# A nanobody against a plant ENTH domain-containing protein

The binder covered a mostly helical surface on an ENTH domain-containing protein from Pentapetalae. One stretch of this surface presented a tyrosine among small polar residues, and a second offered a valine, an asparagine and several charged side chains.

Target sequence: MAEIAQATKKFSECSIAMNVLWTRLKEIDKNWRYVYKALVVLEYLVAHGSERAVDDIVEHTYHISSLTKFEYVEPNGKDVGINVRKKAEHIVSLLNDKDRIQEVRDKASANRENQDLHP

Starting nanobody: QVQLQESGGGLVQAGGSLRLSCAASGSISKILVSGWYRQAPGKQRELVAAINGLGATHYANSVKGRFTISRDNAANTVYLQMNSLKPEDTAVYYCNVNLRARGESLSDYWGQGTQVTVSS

Computed backbone of the complex, before any changes:
């Protein structure tokens, strides 16, 4: 997770990292965990990534919003697609709120500063 | 119930313009993402343009510089201005909105589609 966030701080590496994430969101059915993990990374990048990464995520809100209807039920009847849907809904709501975006970024910055004080 | 009503399609000559409208009605709390998709016969539905609640837009490469998406939040309406139309733009255009209906979680809603035909 932190390794991907660090990569987004370099221009050429940011494009590569973001393309991987957008490609992962296209997975379906049994591969729902790839979709979910990509959403978790995208959420992390809103707080910890470069401004360029955040701009790219905001511009792709439509892609994340398409996952609010994600469906997958395991053979045992368990609706695991709900994990994708709930995460997508949370991120879409975040991406439509400029103040909330800044708040999560400010909190993340403060936490990194505090961690640096504890070697 | 949430209903989407598309309008503005039709037949137009190459180089011409059309403006598509999509009005959302019903018990709507908030529209978070609006977009236009299109589907030509025998092809998959593809994104044309999208706009979020902050006004951030995204366009398919094939329409950049020719199409403009916009929205009127007070009217719960999204627009697609299509300029310099080409025969390749011929398709059924679908409005898509990601919104919260009263008492519901965030969901996608789709319009019925409007035909756009561009003759050469």
């Amino acid at each position: 997770m932190a390794e991907i966030a660090q990569a987004t701080k370099k221009f050429s590496e940011c494009s590569i990292a973001m393309n991987v994430l957008w490609t992962r969101l296209k997975e379906i059915d049994k591969n729902w965990r790839y979709v979910y993990k990509a959403l978790v990374v995208l959420e992390y990048l809103v707080a910890h990534g470069s401004e360029r990464a955040v701009d790219d995520i905001v511009e792709h809100t439509y892609h994340i919003s398409s996952l609010t209807k994600f469906e997958y039920v395991e053979p045992n009847g368990k609706d695991v697609g709900i994990n994708v849907r709930k995460k997508a809904e949370h991120i879409v709501s975040l991406l439509n709120d400029k103040d909330r975006i800044q708040e999560v970024r400010d909190k993340a910055s403060a936490n990194r500063e505090n961690q640096d004080l504890h070697p | 119930q949430v209903q989407l009503q598309e309008s503005g399609g039709g037949l137009v000559q190459a180089g011409g313009s059309l403006r598509l409208s999509c009005a959302a009605s019903g018990s709507i709390s908030k529209i978070l993402v609006s977009g236009w998709y299109r589907q030509a016969p025998g092809k998959q539905r593809e994104l044309v343009a999208a706009i979020n609640g902050l006004g951030a837009t995204h366009y398919a490469n094939s329409v950049k510089g020719r199409f403009t998406i916009s929205r009127d939040n007070a009217a719960n309406t999204v627009y697609l201005q299509m300029n310099s139309l080409k025969p390749e733009d011929t398709a059924v255009y679908y409005c898509n909105v990601n919104l919260r209906a009263r008492g519901e979680s965030l969901s996608d809603y789709w319009g019925q589609g409007t035909q756009v035909t561009v003759s050469s």

Residues are numbered sequentially along each chain, without an antibody numbering scheme. All structures and binding changes here came from computational prediction, and none was measured.

At the start, binder V33, L47, A50 and H58 gathered around target Y62. CDR1 and CDR2 also reached target N96, while CDR3 lay against target S65, T68, K69, E89 and V92. Every change below was made in the binder, on the running best of the time.

## T57R

Binder T57, in CDR2, only grazed target E59. Compared with the starting design, T57R was predicted to preserve affinity, and it was not kept. Arginine stayed just as peripheral, although binder A56 gained contact with E59. The opposite charges formed no salt bridge.

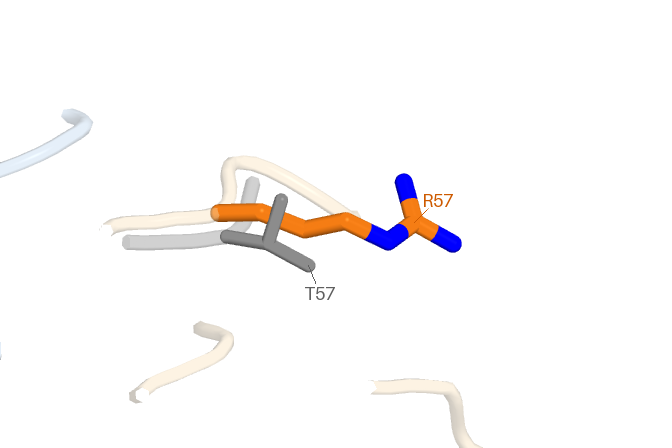
T57R is shown with the old side chain in gray and the new one in orange; target residues, blue in these close-ups, were too distant to be drawn. Here and below, any dashes link polar atoms that lie close in one sampled model; the text follows the consensus of the predictions, so the two can differ.

## S107P

Binder S107, in CDR3, brushed target K69. Per the model, S107P probably impaired recognition severely, and it was dropped. The variant could not be placed reliably on the target. Proline restricts the backbone and removes an amide hydrogen, so it may have disturbed the shape of CDR3.

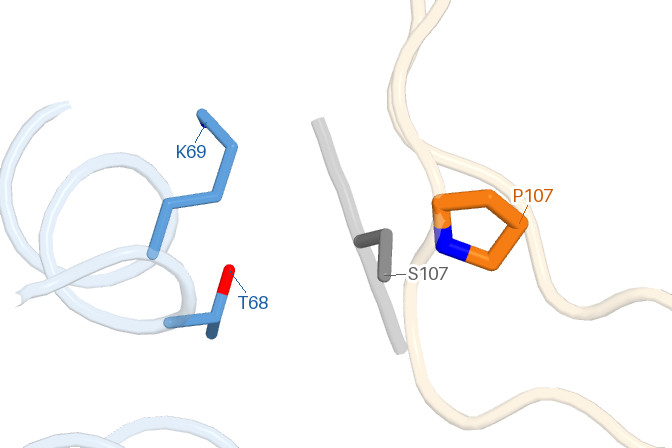
S107P is shown with target T68 and K69.

## H58N

Binder H58, in CDR2, lay against target H60 and Y62 and hydrogen-bonded to Y62. With H58N, modelled binding appeared diminished, and histidine was retained. No dependable binding geometry emerged. Asparagine can also form hydrogen bonds, but it probably could not replace the reach and flat surface of the ring.

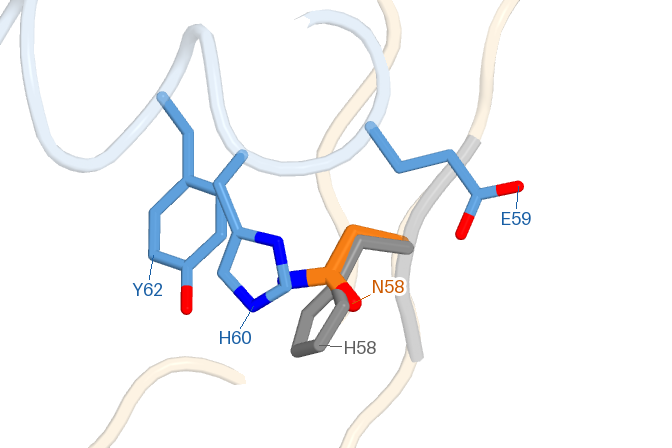
H58N, laid onto the earlier design's pose, is shown with target E59, H60 and Y62.

## L54I

Binder L54, in CDR2, rested against target N96 and K98. L54I was predicted to enhance affinity, and this variant became the running best. Isoleucine kept both contacts and added target V58, while binder L106 lost touch with target V92. Branching closer to the backbone may have fitted the same hydrophobic bulk more snugly into this site.

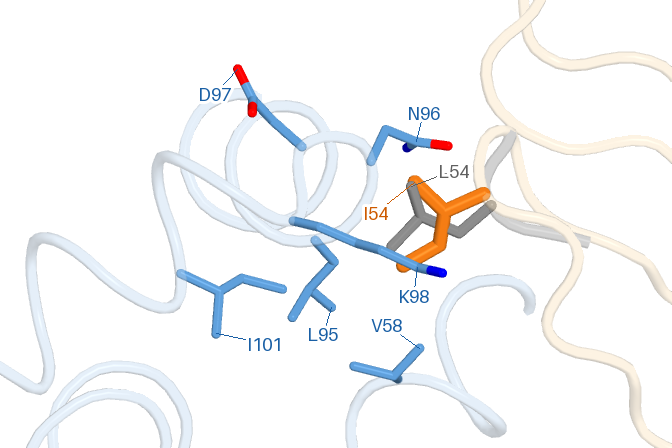
L54I is shown with target V58, L95, N96, D97, K98 and I101.

## V33L

Binder V33, in CDR1, sat against target T61, Y62 and S65. According to the model, V33L probably impaired recognition, so valine stayed. Leucine kept T61 and Y62 but lost S65. Binder A50, H58 and N98 also lost packing against target Y62, H60 and S65, respectively, although binder R100 gained a hydrogen bond to target S93. The longer side chain seemed to push a closely fitted patch apart.

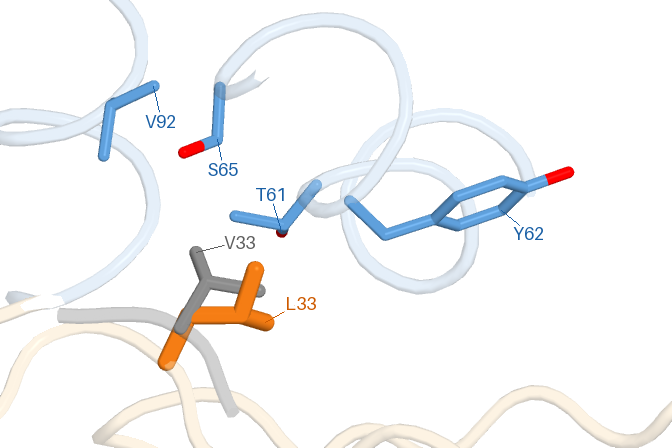
V33L is shown with target T61, Y62, S65 and V92.

## R100K

Binder R100, in CDR3, formed a salt bridge with target E89. With R100K, predicted binding appeared unaffected, and the change was not adopted. Lysine made no lasting target contact, while binder L106 regained target V92. The salt bridge may have contributed little, or the recovered packing may have offset its loss.

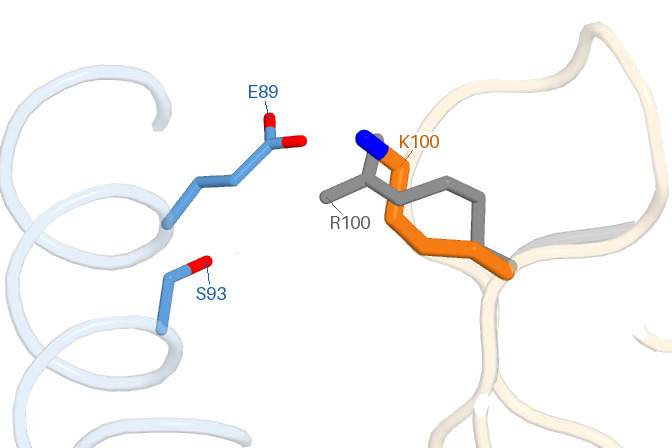
R100K is shown with target E89 and S93.

## I54L, S105P and S107A

Binder I54 contacted target V58, N96 and K98. In CDR3, S105 had no steady partner and S107 brushed target K69. Together, I54L, S105P and S107A were predicted to reduce affinity, and the set was discarded. Leucine again lacked the V58 contact, and neither P105 nor A107 engaged the target. The result agreed with the earlier preference for isoleucine, but the CDR3 changes could also have contributed.

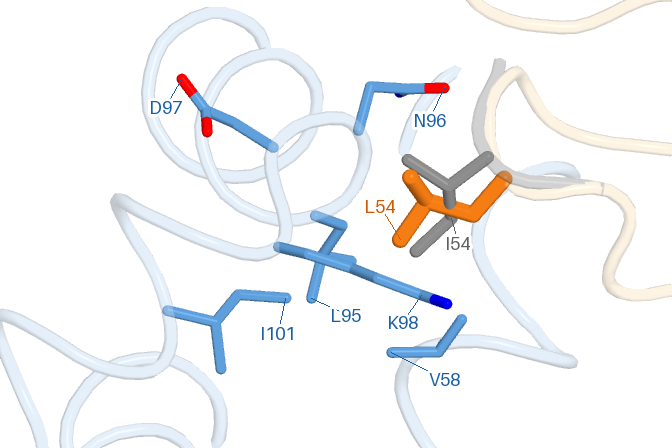
I54L is shown with target V58, L95, N96, D97, K98 and I101.

## R100Y

Binder R100 still held its salt bridge with target E89. Per the model, R100Y probably enhanced recognition, and it joined I54 in the running best. Tyrosine both hydrogen-bonded to E89 and lay against it. A ring offering packing surface and a polar group apparently suited this spot better than either positively charged side chain.

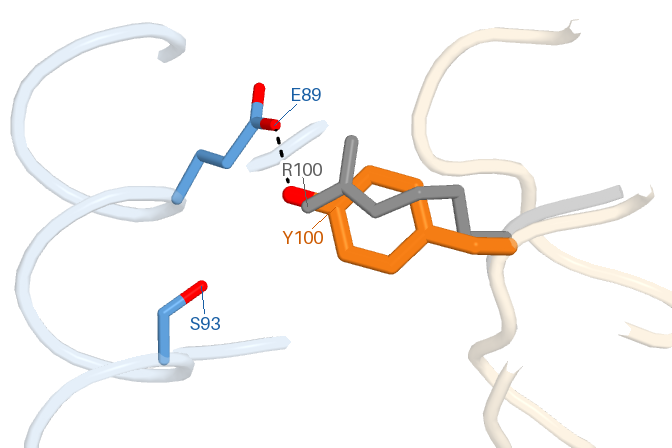
R100Y is shown with target E89 and S93.

## T57R with I54 and Y100 in place

Binder T57 remained at the fringe of target E59. With T57R, computed binding appeared unaffected, and threonine was retained. Arginine again made only glancing contact with E59, which suggested that this position lay too far out to matter much alone.

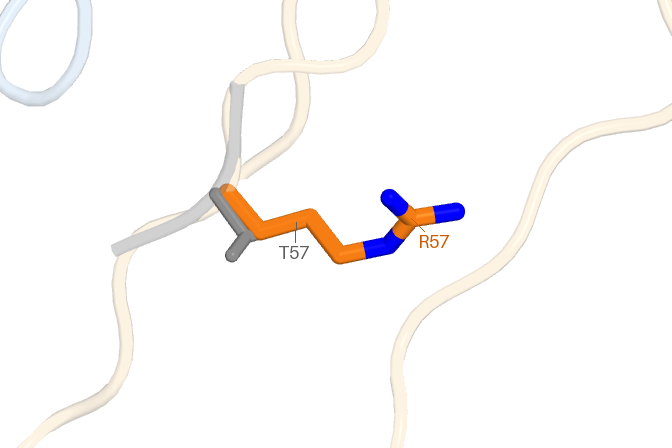
T57R is shown with no target residue near enough to be drawn.

## G55D

Binder G55, in CDR2, had no stable contact with the target. Relative to the running best, G55D was predicted to enhance affinity, and it was carried forward. Aspartate had no stable contact either, so the contacts did not explain the gain. An effect on loop shape or longer-range electrostatics was possible.

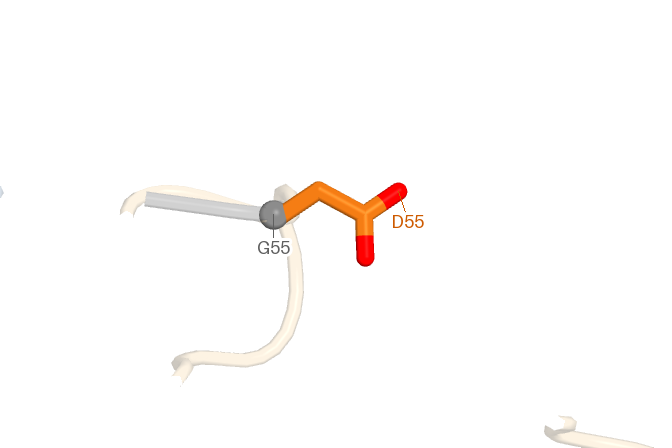
G55D is shown with no target residue near enough to be drawn.

## L32S, I54F and L106I

Binder L32, in CDR1, lay against target V92 and N96, with a backbone hydrogen bond to N96. Binder I54 touched target V58, N96 and K98, and binder L106 touched target T68 and E89. In the model, combining L32S, I54F and L106I probably impaired recognition severely, and none was kept. The complex had no trustworthy arrangement. Serine removed hydrophobic surface and phenylalanine may have crowded its site, but this variant could not separate the causes.

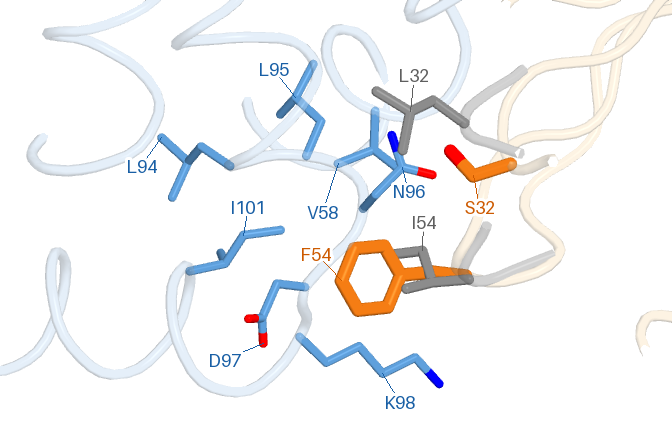
I54F and L32S, laid onto the earlier design's pose, are shown with target V58, L94, L95, N96, D97, K98 and I101.

## L106I

Binder L106, in CDR3, rested on target T68 and E89. With L106I alone, predicted binding appeared unaffected, and the running best stood. Isoleucine kept both contacts. This tolerance pointed to L32S, I54F or their combination as the likelier source of the preceding loss.

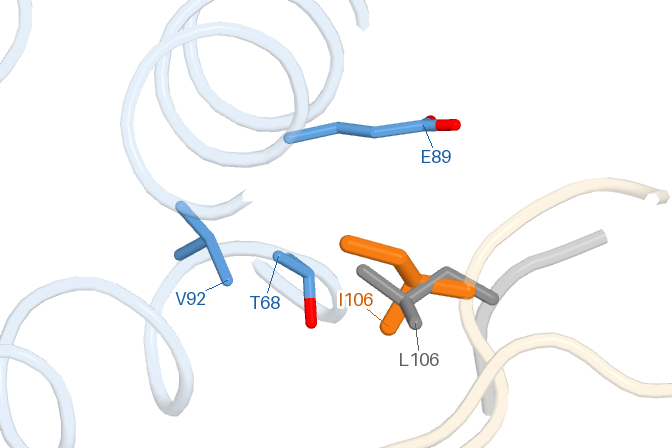
L106I is shown with target T68, E89 and V92.

## S105L

Binder S105 had no consistent target partner. S105L was predicted to preserve affinity and was not taken up. Leucine found no partner either, so its added hydrophobic surface probably went unused.

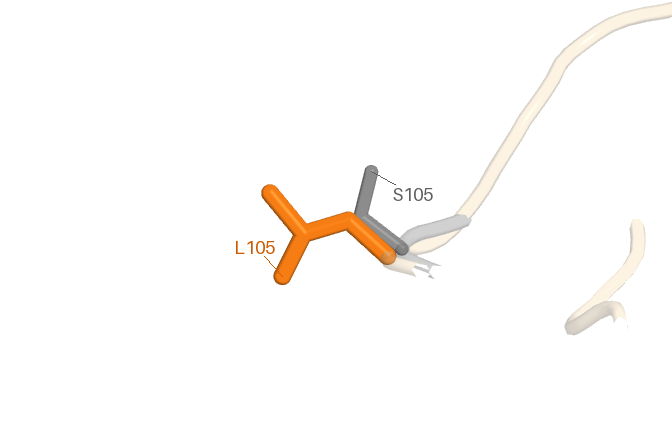
S105L is shown with no target residue near enough to be drawn.

## A56H, H58Y and S107E

Binder A56 contacted target V58, binder H58 lay against target H60 and Y62, and binder S107 had no steady contact. Per the model, A56H, H58Y and S107E together probably caused a large loss of recognition, and the set was dropped. The binder's position became uncertain. Two larger side chains in CDR2 may have crowded the target helix, although a role for S107E could not be excluded.

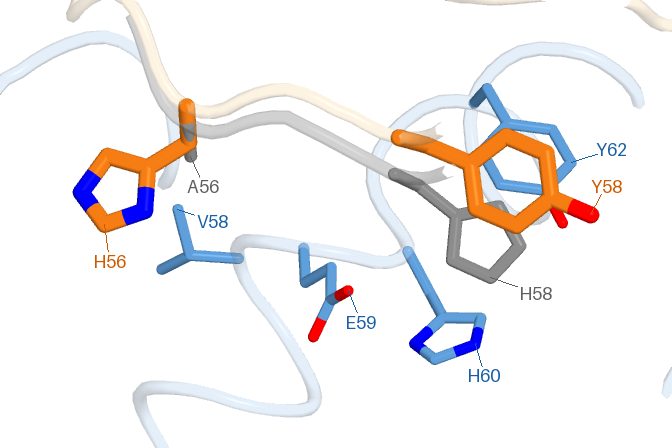
H58Y and A56H are shown with target V58, E59, H60 and Y62.

## T57R, L106I and D108E

Binder T57 grazed target E59, binder L106 rested on target T68 and E89, and binder D108 brushed target K69. With T57R, L106I and D108E, modelled binding appeared enhanced, and all three entered the running best.

R57 and E108 remained marginal contacts. I106 lay against target E89 and V92 and made a backbone hydrogen bond to E89. Binder N98 exchanged packing against target S65 for a hydrogen bond, binder V33 lost S65, and binder Y100 lost its hydrogen bond to E89. CDR3 seemed to have settled differently. T57R and L106I had each been neutral alone, but D108E was never isolated, so the gain could be credited only to the combination.

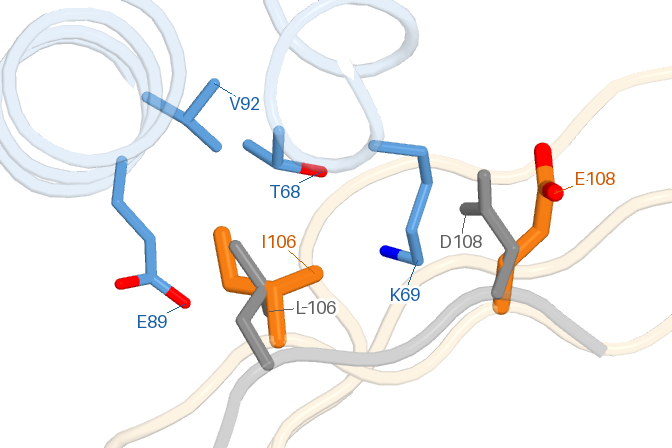
L106I and D108E are shown with target T68, K69, E89 and V92.

## A50N

Binder A50, in CDR2, sat against target Y62. A50N was predicted to reduce affinity, and alanine stayed. Asparagine still touched Y62 but added no hydrogen bond to the target. A larger, polar group was probably costly to bury beside the ring.

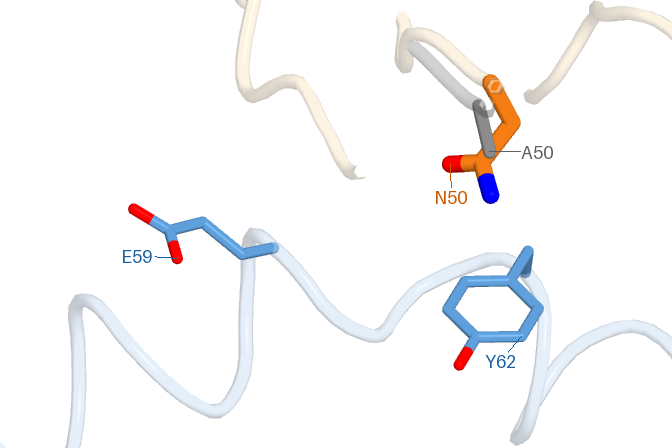
A50N is shown with target E59 and Y62.

## S105L with R57, I106 and E108 in place

Binder S105 now lightly touched target E89. According to the model, S105L probably left recognition intact, and serine was retained. Leucine made the same faint contact, apparently too little to reward a hydrophobic side chain.

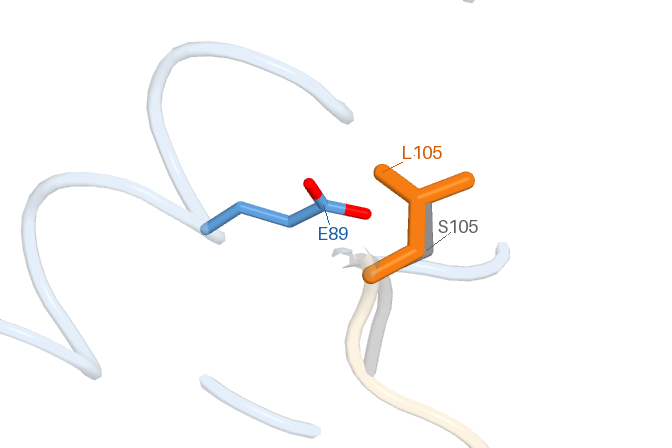
S105L is shown with target E89.

## S105T

Binder S105 lay at the edge of target E89. With S105T, computed binding appeared unaffected, and the change was left out. Threonine only skimmed E89, as serine and leucine had, consistent with a mostly exposed position.

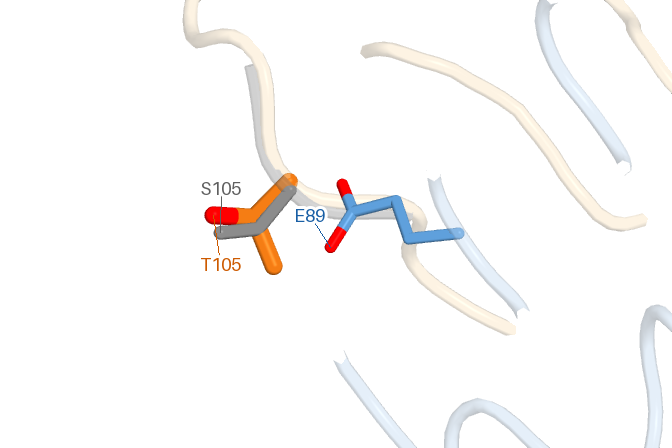
S105T is shown with target E89.

## K30Q

Binder K30, in CDR1, grazed target N96. K30Q was predicted to preserve affinity and was not adopted. Glutamine kept the same light contact, suggesting that a positive charge here mattered little.

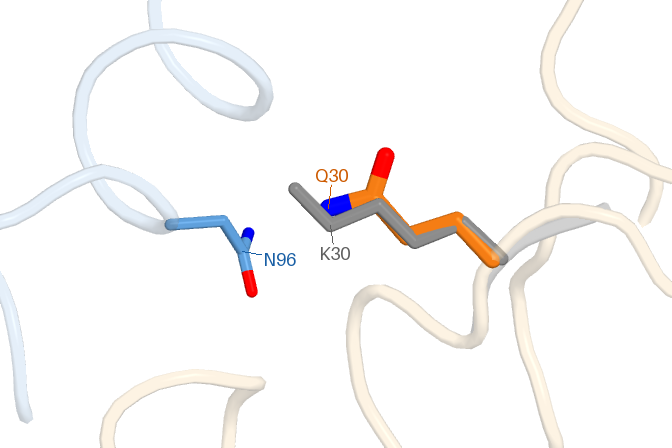
K30Q is shown with target N96.

## The final design

The best design overall carried L54I, G55D, T57R, R100Y, L106I and D108E. It was predicted to bind far better than the starting nanobody, and its interface was modelled with confidence.

Final sequence: QVQLQESGGGLVQAGGSLRLSCAASGSISKILVSGWYRQAPGKQRELVAAINGIDARHYANSVKGRFTISRDNAANTVYLQMNSLKPEDTAVYYCNVNLYARGESISEYWGQGTQVTVSS

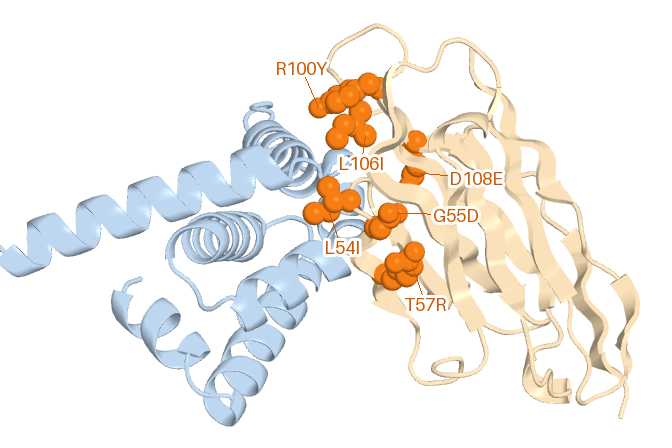
The whole final complex is shown with the target in pale blue, the binder in pale orange and the side chains that differ from the start as orange spheres.

## What this target wants from a binder

The predictions favored a close fit around target Y62, supplied by binder V33, L47, A50 and H58. Compact nonpolar side chains suited positions 33 and 50, and histidine at 58 provided both packing and a hydrogen bond. Beside them, binder A56 lay against target V58 and E59, while binder N52 hydrogen-bonded to target T61 and the backbone of V58 and L95.

Around target N96, the predictions favored hydrophobic packing from binder L32 and I54, supported by backbone hydrogen bonds from L32 and G53. In CDR3, binder N98 hydrogen-bonded to target S65, and I106 covered target E89 and V92. Tyrosine was preferred at 100 and aspartate at 55, although neither held a steady contact in the final complex. Positions 30, 57 and 105 tolerated the single changes tried.

The predictions argued against enlarging binder V33, making A50 larger and polar, replacing H58 with asparagine, or putting proline at 107. The combinations containing L32S with I54F, or A56H with H58Y, also fared very poorly, though their individual costs remained unresolved.